# Editing an antibody against a YdhG-like protein

The target is a YdhG-like domain-containing protein from Chloroflexota: MNTDVQRFFDAVPEASKSYFNQMHVLVMELYPEATSAISYGIPIYKAKSGWVGLGFWKDGVSIYTNGPGHLAEFRALHPKVKGGKGSLNFKNSEPLPLADLKLIIVHAIEHPKDV

The starting antibody Fv, with its heavy (HC) and light (LC) chains each numbered sequentially: VH: EVQLVESGAEVKKPGSSVKVSCKASGGFSSNNFYSWVRQAPGQGLEWMGGISPLLGTANYAQKFQGRVTITADRSTSTVYMELSGLRSEDTAVYYCARAVIDDGDIFIDLWGRGTLVTVSS VL: QSVLTQPPSASGTPGQRVTISCSGSSSDFENLNVYWYQQLPGTAPKLLIYRDNKRPSGVPDRFSGSKSGTSASLAISGLRSEDEADYYCATLDLSRGAYVFGGGTKLTVL

The predicted pose of the binder on its target:
Amino acid sequence: MNTDVQRFFDAVPEASKSYFNQMHVLVMELYPEATSAISYGIPIYKAKSGWVGLGFWKDGVSIYTNGPGHLAEFRALHPKVKGGKGSLNFKNSEPLPLADLKLIIVHAIEHPKDV
Amino acid sequence: EVQLVESGAEVKKPGSSVKVSCKASGGFSSNNFYSWVRQAPGQGLEWMGGISPLLGTANYAQKFQGRVTITADRSTSTVYMELSGLRSEDTAVYYCARAVIDDGDIFIDLWGRGTLVTVSS
Amino acid sequence: QSVLTQPPSASGTPGQRVTISCSGSSSDFENLNVYWYQQLPGTAPKLLIYRDNKRPSGVPDRFSGSKSGTSASLAISGLRSEDEADYYCATLDLSRGAYVFGGGTKLTVL
């Protein structure tokens, strides 16, 4: 975890730190070459020609992408998970579906134009 | 209730610099981003850049890269914007604006009243 | 950098419905959230619409937002004289870390 991402992690609410770290580790395990930087106050992970963002909200953690196409397969499996057009919000009170989160990360990073 | 209070109006000469402050009266929240947005007379809104005070990391609009520096002081809950090499076209109202994360969305939800910077000889 | 295009002006009479358009030049625009800001004369901007069509507390329901394809719209029904203002659309380009405003629309109430 680079210095900027570590500062962000330190600021994640205690209740959300475990889930945030699990998502961070998943991205870095899938793409060890990923570079990360803070963009508009949140960490953005870039690899190949794509990217994902990771963050938190009042009740948990979030993943950001540049379009709903990266989320479509996940949403078919998890239709009750709320979010924006290219983002999803996960509650600390529910299991974090890491295996299915991989679908989002791989699609966003390897197929950035399939929005 | 949070309010954003910018420093007072300034008159500057061409070629000089200006540093404007913005105090968040209720303090910085843990997951906020603070922006500077300017508006020249009769013109639209122009995003200049912003900072996460928690992280100390700033982002700048390409147009202002190299001329603008945005900093934060967490102990006083104050964000600063310094613009160098002032020209007459830099005459504008400069707004401090806060972005929040709400339900995984990030957007500006709070604006200061603005401060006028006039650049004249 | 993304460009958001708005008509420079719009007008209506009290009680009418007016719409203000916002179109994006970026191929990603249809997947970005659009925000709307109202700027009354001599005042700071105020958030009017977020996430394309959501109203913050205190914004009357005669203001509505919509988005389809590469275009977003702000609609004002039951137009009132106090709605005379400048209206700006905006979006966040998270990959570049930049907030982008449209050029603004001056609404005149006749």

All structures and outcomes here come from comparing computed models of the complex, and none is measured.

1. What does LC L92M do in CDR-L3? Predicted affinity stays about the same, so the starting design remains the template, the running best on which each candidate is built. Methionine rests against target Y40 as leucine does, suggesting that either hydrophobic side chain serves.

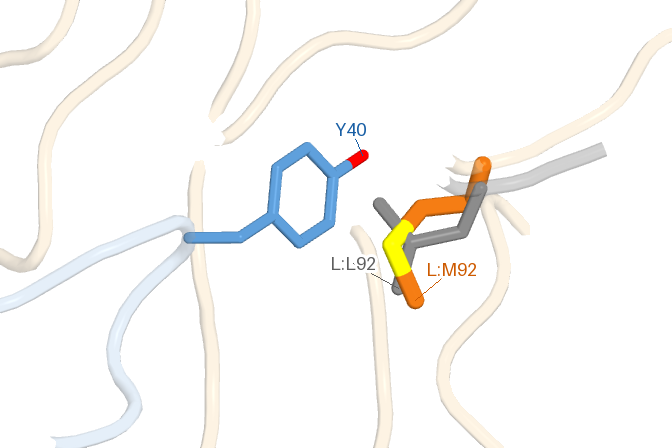
LC L92M beside target Y40, with the old side chain gray, the new one orange and target residues blue. These views use one predicted model apiece and draw its polar contacts as dashes; some don't hold up in repeat predictions, and the text doesn't count them.

2. How does the same exchange fare in CDR-H2, as HC L55M? It makes little difference to predicted affinity and is not kept. Methionine preserves the backbone hydrogen bond to target R7 and the contacts with target R7 and F8. It gives up target I38 at no evident cost.

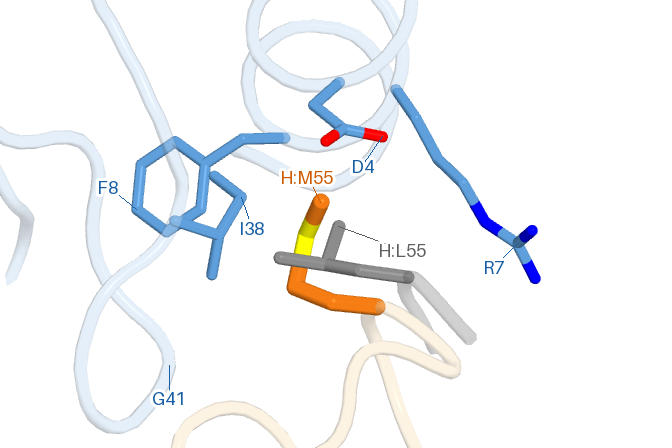
HC L55M with target D4, R7, F8, I38 and G41.

3. What if HC S35L puts a larger side chain in CDR-H1? Predicted affinity decreases, and the template keeps serine. Leucine presses against target Y40, which serine only grazes, but HC N59 loses its hydrogen bond to that tyrosine's backbone. HC A99 also parts from target Y40, and HC I106 from target Y64. The added bulk probably disturbs how the tyrosine sits.

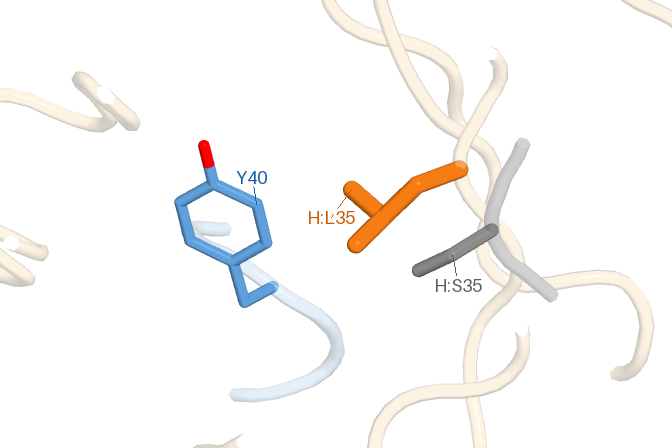
HC S35L next to target Y40.

4. Does LC N31H, in CDR-L1, make a difference? The candidate roughly matches the template in predicted affinity and is set aside. Asparagine lies against target G67, P68 and V115, and histidine keeps the last two. HC I106 again loses target Y64, so that contact seems dispensable by itself.

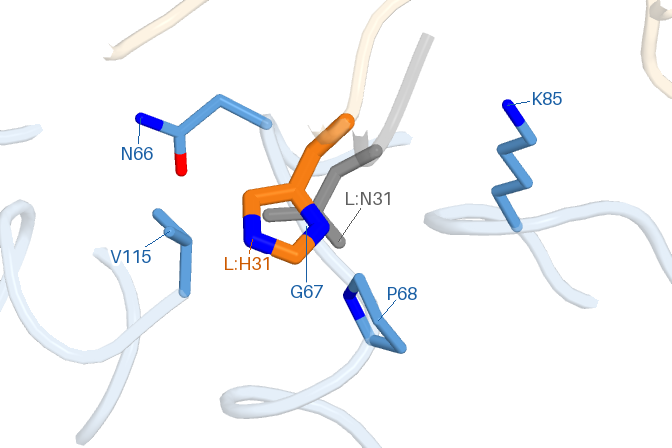
LC N31H among target N66, G67, P68, K85 and V115.

5. What happens with HC L55W in CDR-H2? Predicted affinity decreases sharply, so leucine stays. Tryptophan still touches target R7, F8 and I38 and reaches target A11, but the backbone hydrogen bond to target R7 disappears. So do the hydrogen bonds from HC N31 to target F56 and from LC L32 to target K85, along with the HC I106 contact with target Y64. Since methionine is tolerated here, the broad, rigid ring may be shifting the whole antibody.

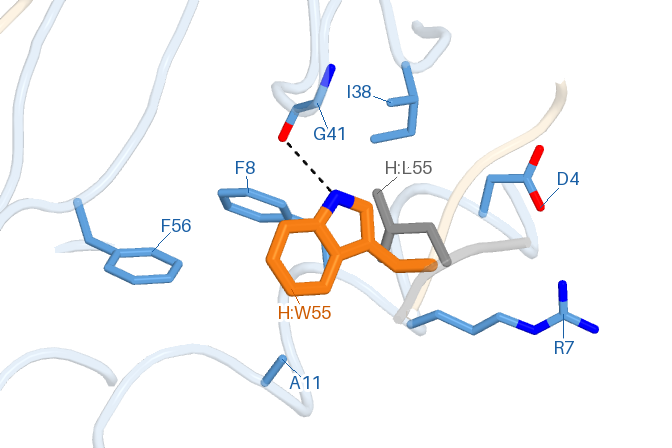
HC L55W with nearby target residues, including R7, F8, A11, I38 and F56.

6. What comes of adding a side chain in CDR-L3 with LC G97N? The result is a decrease in predicted affinity, and the edit is dropped. Glycine's backbone hydrogen bonds to target S39. Asparagine instead touches that serine and bonds to it and to the backbone of target Y40. Meanwhile LC L94 loses target I42, HC I106 loses target Y64, and LC L32 loses its bond to target K85. Making room for the side chain apparently costs more than the new bonds return.

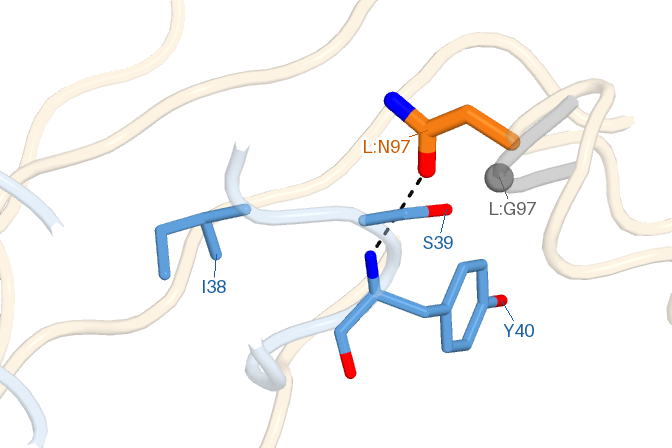
LC G97N alongside target I38, S39 and Y40.

7. How does the design respond to LC D52L in CDR-L2? Its predicted affinity decreases, and aspartate is retained. The aspartate forms a salt bridge with target K85, whereas leucine finds no lasting partner. The LC L32 backbone bond to the same lysine also goes, suggesting that the negative charge helps hold it in place.

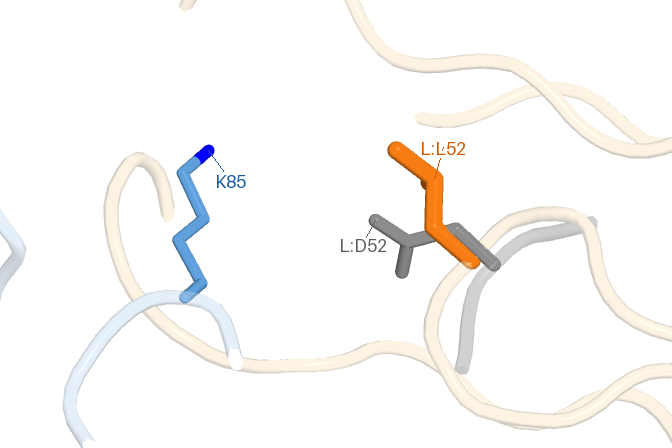
LC D52L near target K85.

8. And if HC D103S removes an aspartate from CDR-H3? Predicted affinity holds roughly level, leaving the template unchanged. Aspartate bonds to target N89 through both backbone and side chain, serine through backbone alone. HC L55 gains target G41 and HC I101 gains target I42, while HC N31 loses its bond to target F56 and HC I106 loses target Y64. These shifts may offset one another.

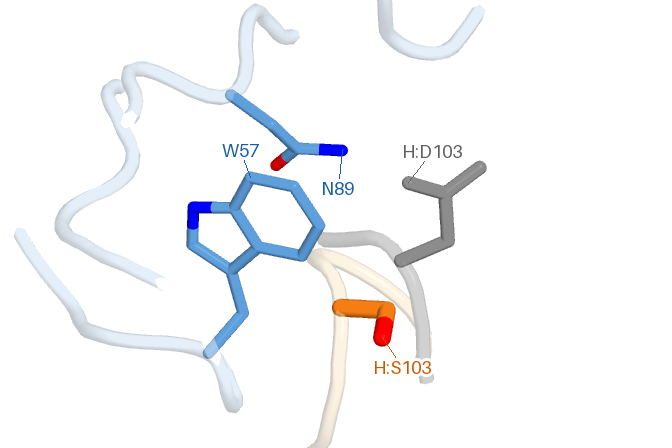
HC D103S with target W57 and N89.

9. What is the effect of LC N33T in CDR-L1? Predicted affinity increases, and this candidate becomes the template. Both side chains merely brush target K85, so local contacts do not explain the gain. Farther away, HC L55 now meets target G41 and HC N59 meets target S39, which could reflect a subtle change in how the antibody sits.

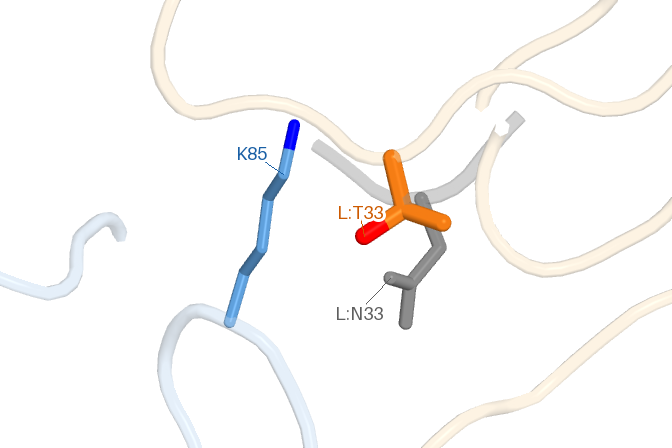
LC N33T beside target K85.

10. Where does HC F33S, in CDR-H1, lead? It brings a large decrease in predicted affinity and is discarded. Phenylalanine covers target Y40 and G41, while serine hardly reaches the tyrosine. HC S35 gains a hydrogen bond to target Y40, but HC N59 loses target S39 and HC I106 loses target I42. The new bond seems a poor substitute for hydrophobic packing.

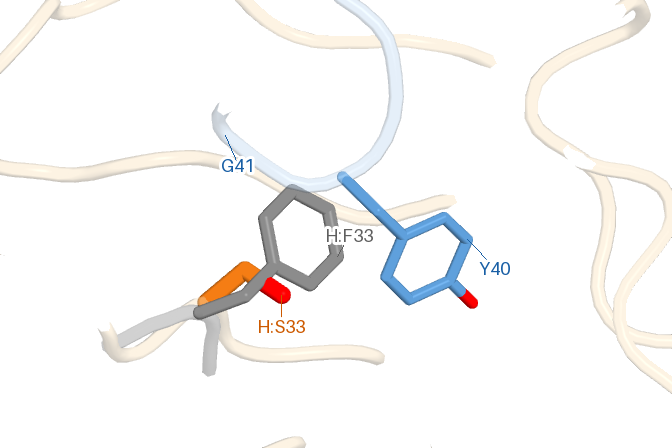
HC F33S facing target Y40 and G41.

11. Does LC N53D, which adds a negative charge to CDR-L2, matter? Predicted affinity scarcely moves, so asparagine remains. Neither residue is in steady contact with the target, which probably leaves the charge with little to act on.

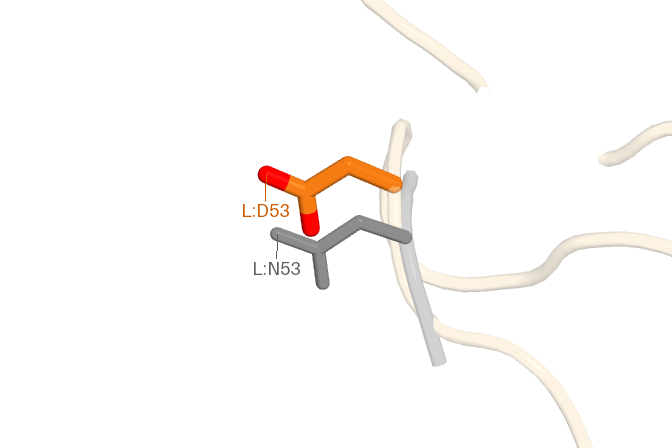
LC N53D, with no target residue near enough to draw.

12. What about HC F33V in CDR-H1? This edit increases predicted affinity and joins the template. Valine gives up target G41 but stays against target Y40. As with serine, HC S35 gains a hydrogen bond to that tyrosine and HC N59 loses target S39, but this time HC I106 keeps target I42. Valine is plausibly small enough to permit the bond while supplying the nonpolar contact that serine lacks.

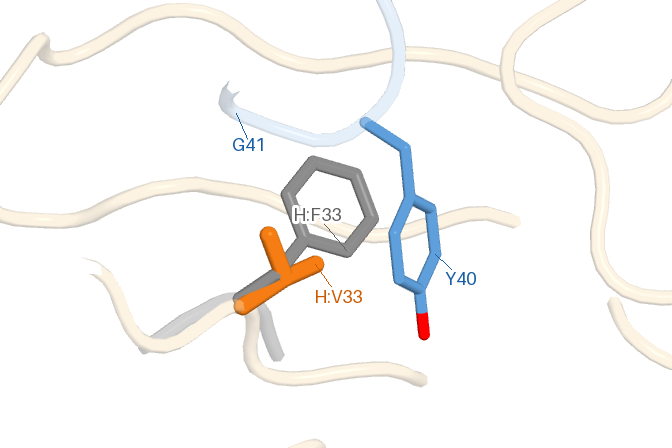
HC F33V facing target Y40 and G41.

13. What happens when LC T33N restores the original CDR-L1 residue? Predicted affinity is essentially unchanged, and the template keeps threonine. Either residue only skims target K85. Threonine's earlier advantage does not show with HC V33 present, so it may depend on context or be less secure than it first looks.

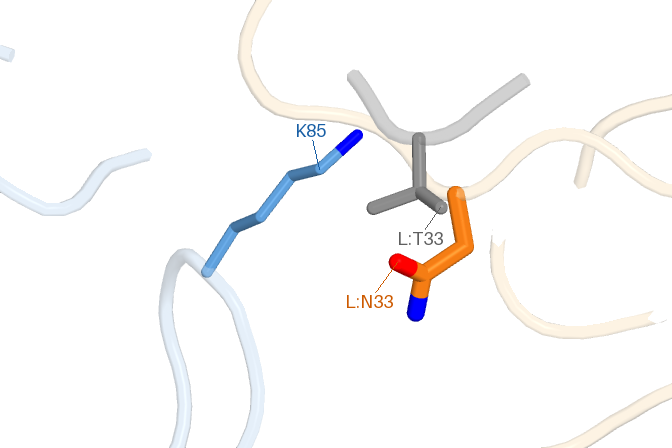
LC T33N beside target K85.

14. How does LC L32R fare in CDR-L1? An increase in predicted affinity makes this candidate the template. Arginine keeps leucine's backbone hydrogen bond to target K85, and a new bond appears between the backbones of HC D103 and target G84. The arginine side chain gains no steady contact of its own, so the benefit may be indirect.

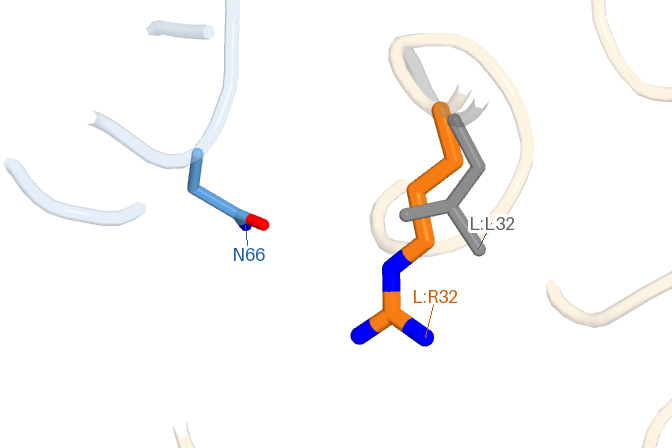
LC L32R near target N66.

The best design overall carries HC F33V, LC L32R and LC N33T, and its predicted affinity is far above that of the start: VH: EVQLVESGAEVKKPGSSVKVSCKASGGFSSNNVYSWVRQAPGQGLEWMGGISPLLGTANYAQKFQGRVTITADRSTSTVYMELSGLRSEDTAVYYCARAVIDDGDIFIDLWGRGTLVTVSS VL: QSVLTQPPSASGTPGQRVTISCSGSSSDFENRTVYWYQQLPGTAPKLLIYRDNKRPSGVPDRFSGSKSGTSASLAISGLRSEDEADYYCATLDLSRGAYVFGGGTKLTVL

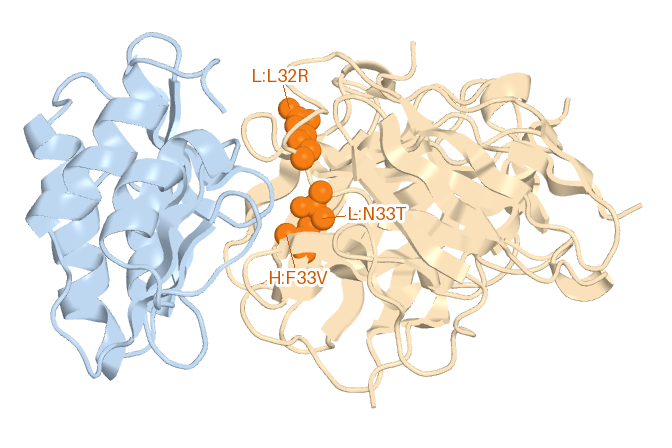
The final complex, with the target pale blue, the antibody pale orange and side chains that differ from the start as orange spheres.

What, then, does this target want from a binder? The predictions favor a close, mostly hydrophobic pocket around target Y40. In the confidently modelled final interface, HC V33, W47, A99 and I106 line it together with LC L92 and Y99, while HC S35 and N59 supply hydrogen bonds. HC position 33 does best with a compact nonpolar side chain, HC position 35 prefers small, polar serine to leucine, and LC position 92 accepts leucine or methionine.

Around the pocket, the models favor a medium hydrophobic residue at HC position 55, against target F8, and glycine at LC position 97, beside target S39. LC L94, which is never varied, spreads over target I42, I44, W51 and Y64. Target K85 is best served by an acidic side chain at LC position 52 and a backbone bond from LC position 32, where arginine outperforms leucine.

The predictions argue against bulk at HC position 35, tryptophan at HC position 55, asparagine at LC position 97, serine at HC position 33 and removal of the salt bridge. A new local contact tends not to pay when it costs established hydrogen bonds elsewhere.